# Editing a minibinder against 5-hydroxyisourate hydrolase

The target is 5-hydroxyisourate hydrolase from Alphaproteobacteria: MAEGRLTTHVLDTARGMPAAGVKIMLYRISGQSHRKIAEVVTNADGRTDAPLLAGAKLTTGSYELVFGAGDYLRASGQAGEGVLFLDEIPIRFGVPDAGAHYHVPLLISPFAYSTYRGS

The starting binder is a 68-residue minibinder: GDSSSSWDNLSLFEARKILDAMIQNLRANVGQIGRREAMRRLRIALRNARRFIKDPEDRREMARLARQ

The predicted pose of the binder on its target:
Amino acid sequence: MAEGRLTTHVLDTARGMPAAGVKIMLYRISGQSHRKIAEVVTNADGRTDAPLLAGAKLTTGSYELVFGAGDYLRASGQAGEGVLFLDEIPIRFGVPDAGAHYHVPLLISPFAYSTYRGS
Amino acid sequence: GDSSSSWDNLSLFEARKILDAMIQNLRANVGQIGRREAMRRLRIALRNARRFIKDPEDRREMARLARQ
């Protein structure tokens, strides 16, 4: 019953390494409203120390992860001053089965990002 | 646990996604960082990725994609 999880992993594909120190905000989306559920920072492995949501806290519905990629790219020397092409990266997704594991990794570089449902 | 063990156990699908993203970024950056620096970063990224790919066929495929 309470085995569902939401996890993420941020990878710096320009350098081939985990992206540590990336701020992540998680929102629950209901119609026009965004309710902030969590705010974390990636650890040395580019992961979060605990699942973003686990067990009864993961319910069916719409969610959004917002990754602070711009601050990371500046801090790692990959971006300069001014408006960045990639700054905050929002990823909206649905959870149709609250008992499942949703792994939503982000591959980032200064000019592109990719996401997919991982394992 | 957390000490890059998950990073070490990437599936072939995930490894290809990562490799493709590395190549795309470096090709897009050549004009800004220069060819020499771009190739140096690609070699570093490939070395990092090889630590996670154990199957020789998959490693050969990554090497092939890196040449594109």

The site on the target combines strand residues (H9, L11, G16, M17, P18, H103, L107, S109 and A112) with loop residues (T13, A14, R15, D45, R47, F111 and Y116). It offers nonpolar surfaces alongside polar side chains and backbone groups that can form hydrogen bonds. Every structure and binding outcome here is computed, and none comes from measurement.

Each round edits the parent sequence, meaning the best design so far, and is judged against it.

Round 1. Q32L replaces a glutamine in binder helix 1. The starting design has no reliable modelled placement on the target, so the contacts of Q32 are unknown. The edit is predicted to improve binding and is carried forward. The binder now takes a defined position, with L32 against target F111. Leucine probably suits this aromatic ring better than a polar amide does.

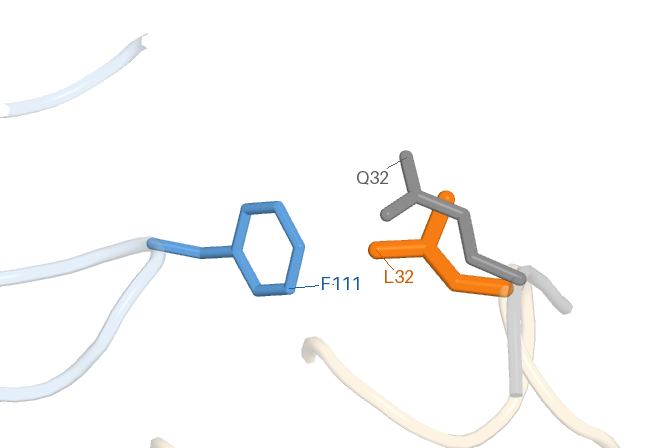
Q32L beside target F111, with the old binder laid onto the new pose, the old side chain in gray, the new one in orange and the target residue in blue. These views use one predicted model apiece and draw its polar contacts as dashes; a bond that most other predictions lack is treated as absent in the text.

Round 2. K17L/M22S changes two helix 1 residues: K17 rests against target Y116, and M22 against target T13. The variant is a far poorer predicted binder, and the parent sequence stands. The complex can no longer be modelled with confidence. Shortening two contacting side chains may remove needed support, but this round cannot separate their effects.

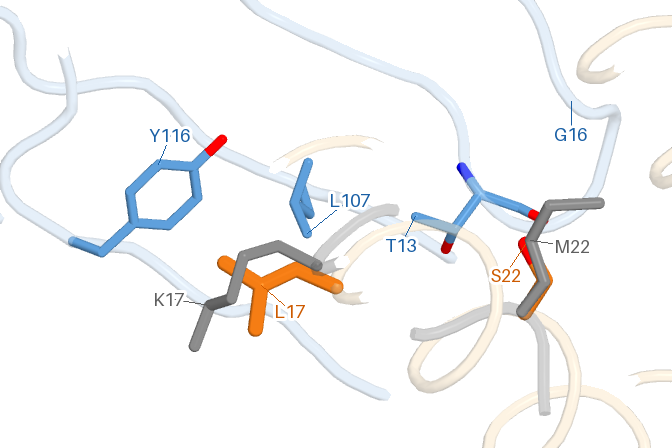
K17L/M22S with target T13, G16, L107 and Y116.

Round 3. A28I enlarges a helix 1 alanine that touches target F111. This is expected to enhance affinity greatly, and I28 joins L32 in the parent sequence. I28 also lies against F111. Nearby, binder N25 gains hydrogen bonds to the backbone and side chain of target T13 while giving up packing against A14, and binder N48 loses contact with target M17. The larger nonpolar side chain may seat the helix in a way that favors those bonds.

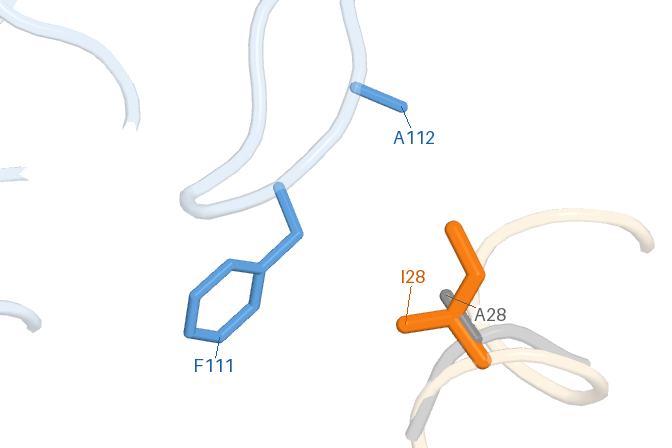
A28I with target F111 and A112.

Round 4. K17E reverses the charge of the helix 1 lysine lying against target Y116. The edit is predicted to impair binding severely and is dropped. E17 still meets Y116, and binder N48 regains contact with target M17, so the contacts offer no clear explanation. Lysine's length, its positive charge or both may matter.

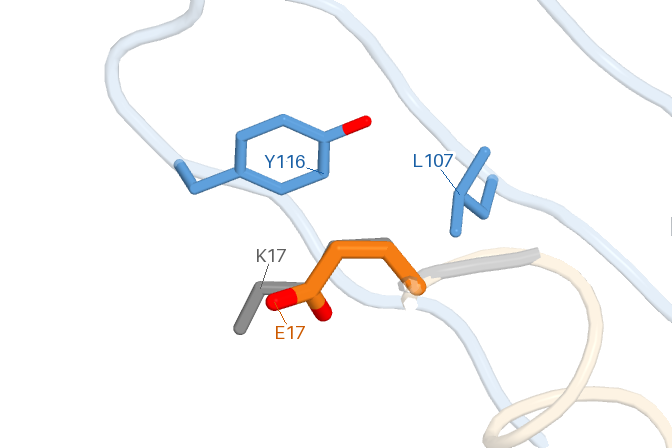
K17E with target L107 and Y116.

Round 5. M22N/I28A alters two helix 1 positions: M22 now only grazes target T13 and G16, while I28 contacts target F111. Predicted binding is much poorer, and neither edit is kept. No dependable pose emerges. I28A undoes the gain of round 3, but the round 1 design held a pose with A28 and differs from this variant only at position 22. That comparison suggests that a short polar residue cannot replace the methionine, however light its contacts look.

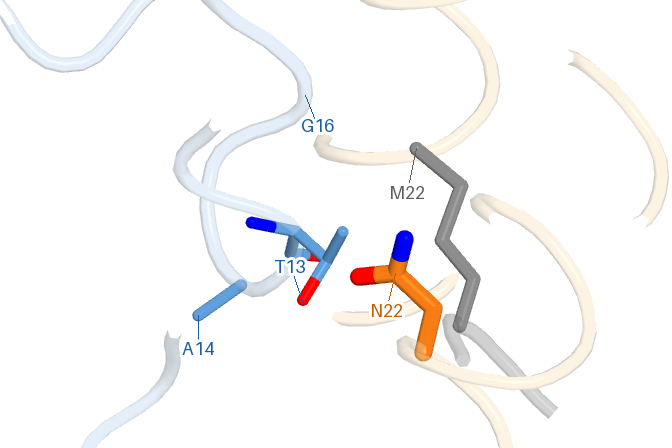
M22N with target T13, A14 and G16, the variant laid onto the earlier design's pose.

Round 6. A45L adds bulk in helix 2, where alanine sits against target R15. A large loss of affinity is expected, so A45 stays. The variant has no well-defined position on the target. A likely reading is that the helix approaches this loop closely enough to fit a methyl group but not a leucine.

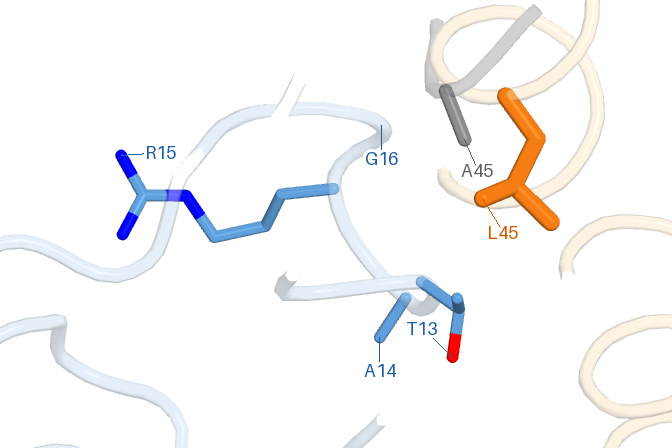
A45L with target T13, A14, R15 and G16, the variant laid onto the earlier design's pose.

Round 7. N25L replaces the helix 1 asparagine that hydrogen bonds to the target's T13 backbone and its T13 and S109 side chains. The result is a much poorer predicted binder and is set aside. L25 touches target A14 and S109, but its side chain cannot form hydrogen bonds. Nonpolar contact apparently does not make up for leaving these polar groups without their partner.

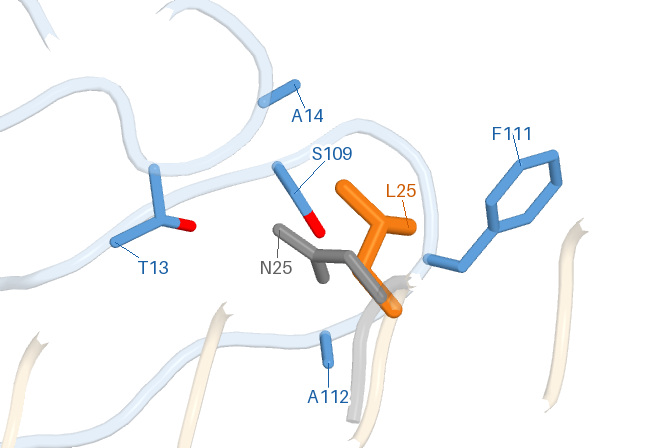
N25L with target T13, A14, S109, F111 and A112.

Round 8. S4D puts a negative charge in the binder's N-terminal loop, at a serine with no persistent target contact. The edit is predicted to impair binding, and S4 remains. D4 makes no lasting contact either, although binder N48 picks up target M17. The contacts leave this result unexplained.

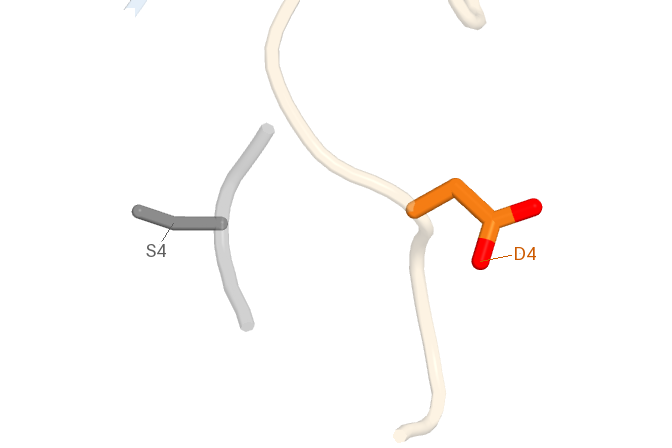
S4D with the old binder laid onto the new pose and no target residue near enough to draw.

Round 9. A49V changes a helix 2 alanine whose backbone hydrogen bonds to the backbone of target G16. Expected affinity falls sharply, leaving the parent sequence unchanged. V49 keeps the bond and adds packing against G16, while binder N48 touches target M17. Extra contact is not always useful: glycine allows a very close approach, which a larger side chain may disturb.

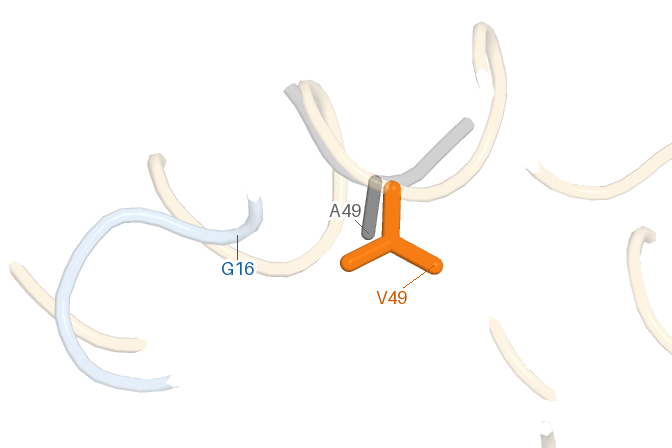
A49V with target G16.

Round 10. N48S shortens a helix 2 asparagine that hydrogen bonds to the backbone of target R15 and rests against G16. This is predicted to impair binding greatly, so N48 is retained. S48 bonds to the backbone of G16 instead. Serine may be too short to reach the original partner, and the substitute bond does not seem equivalent.

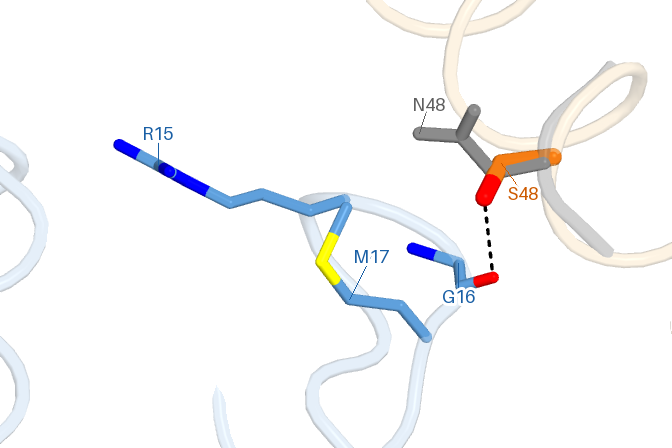
N48S with target R15, G16 and M17.

Round 11. E14K reverses a charge in helix 1, where the glutamate only brushes target H103, Y116 and S119. The variant is a far poorer predicted binder and is discarded. K14 forms a hydrogen bond to target H9 but lies near the positively charged R47, and binder N48 again meets target M17. Repulsion from the arginine plausibly outweighs the new bond.

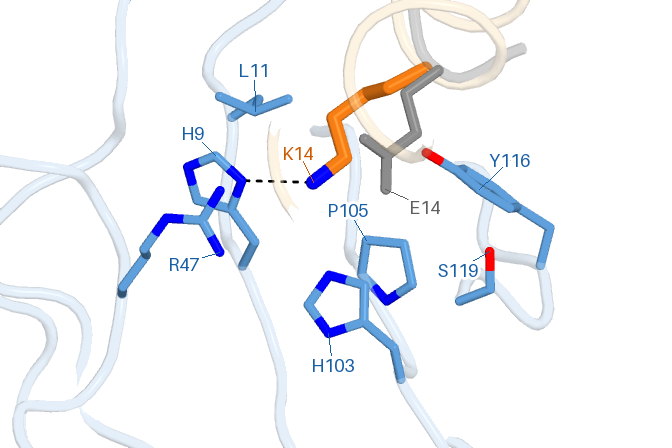
E14K with nearby target residues including H9, R47, H103, Y116 and S119.

Round 12. A49L returns to the helix 2 alanine that shares a backbone hydrogen bond with target G16. Much weaker binding is predicted, and the alanine stays. L49 preserves the bond without adding a contact of its own, while binder N48 gains one with target M17. Leucine is generally comfortable in helices, so size is a likelier problem than helix preference.

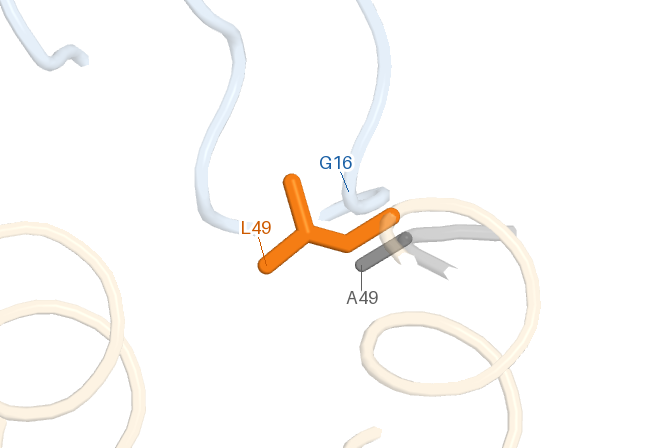
A49L with target G16.

Round 13. N48V puts a branched nonpolar residue in place of the helix 2 asparagine that bonds to the target's R15 backbone and touches G16. The edit is expected to reduce affinity substantially and is not adopted. The binder's placement becomes uncertain. Together with N48S, this suggests that the position needs both the reach and the hydrogen bonding of the amide.

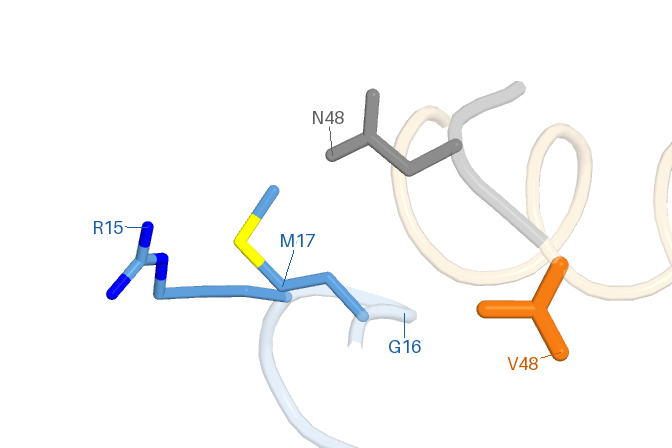
N48V with target R15, G16 and M17, the variant laid onto the earlier design's pose.

Round 14. K17V exchanges the helix 1 lysine beside target Y116 for a short, neutral residue. Predicted binding suffers badly, so the parent sequence keeps K17. V17 still contacts Y116, as E17 did. Touching the ring is evidently not enough, and a preference for a long, positive side chain would fit every replacement tried here, though the contacts do not establish it.

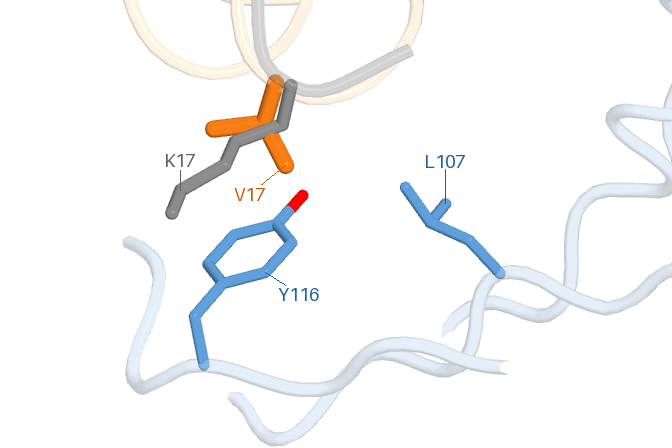
K17V with target L107 and Y116.

Round 15. A49Y introduces an aromatic ring at the helix 2 alanine whose backbone pairs with target G16. This gives a far poorer predicted binder, which is not carried forward. The backbone bond survives, but the ring finds no steady partner. Valine, leucine and tyrosine differ in shape and all exceed alanine in size, which points to limited room.

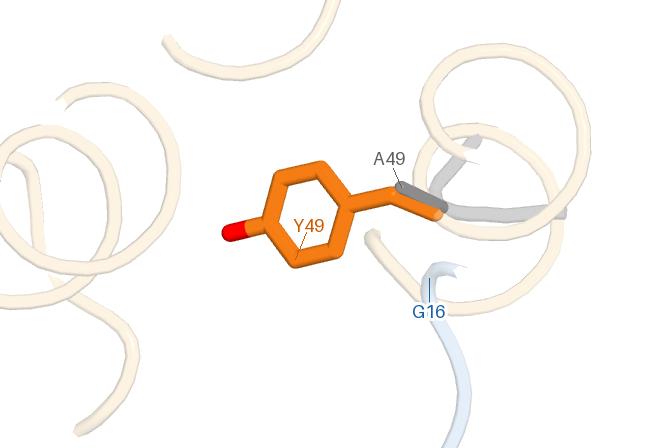
A49Y with target G16.

Round 16. A15Q/I23V changes two helix 1 residues, neither in sustained contact with the target. The pair is predicted to improve binding, and both edits are kept. Q15 and V23 also lack stable target contacts, so the interface does not account for the gain. An effect on the binder's own helices is possible, and neither edit can be credited alone.

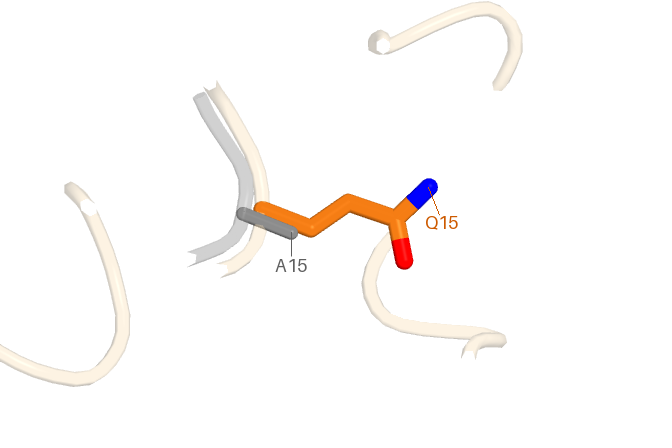
A15Q, with no target residue near enough to draw.

The best design overall carries A15Q/I23V/A28I/Q32L: GDSSSSWDNLSLFEQRKILDAMVQNLRINVGLIGRREAMRRLRIALRNARRFIKDPEDRREMARLARQ

It is a far better predicted binder than the starting design, and its interface is modelled with confidence.

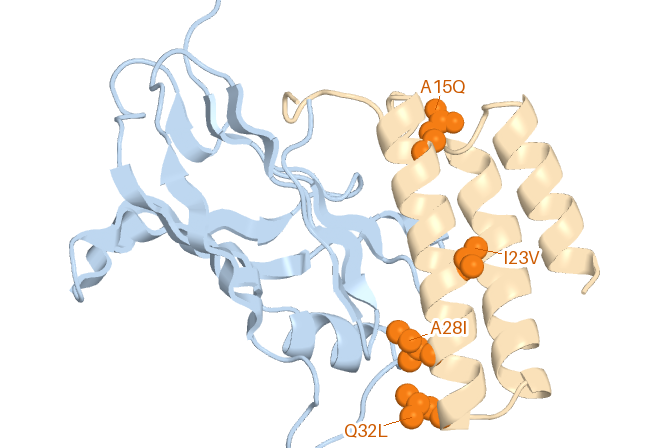
The whole final complex, with the target in pale blue, the binder in pale orange and the side chains that differ from the start as orange spheres.

The predictions favor a binder that combines nonpolar packing with well-placed hydrogen bonds to the target stretch from T13 to G16. On helix 1, they favor sizeable nonpolar residues at positions 28 and 32, near target F111. L32 retains that contact in the final model, whereas I28, despite its large predicted benefit, is not among the steady contacts there. Position 25 is best served by asparagine, bonding to target T13 and S109, position 22 by methionine against T13, and position 17 by lysine against Y116. On helix 2, the preferred arrangement is N48 bonding to the target's R15 backbone, with small alanines at 45 and 49 beside R15 and G16.

Other binder residues complete the modelled interface, although no edit tests them. The S5 backbone bonds to target R47, and W7 lies against target P18 and D45. Binder F13, I18 and A21 meet target Y116, the L11 and L107 pair, and T13, respectively, while binder F52 covers target G16 and M17.

The predictions disfavor added bulk at binder positions 45 and 49, loss of the amides at 25 and 48, short polar residues at 22, shorter replacements for K17, aspartate at 4, and a positive charge at 14 near target R47.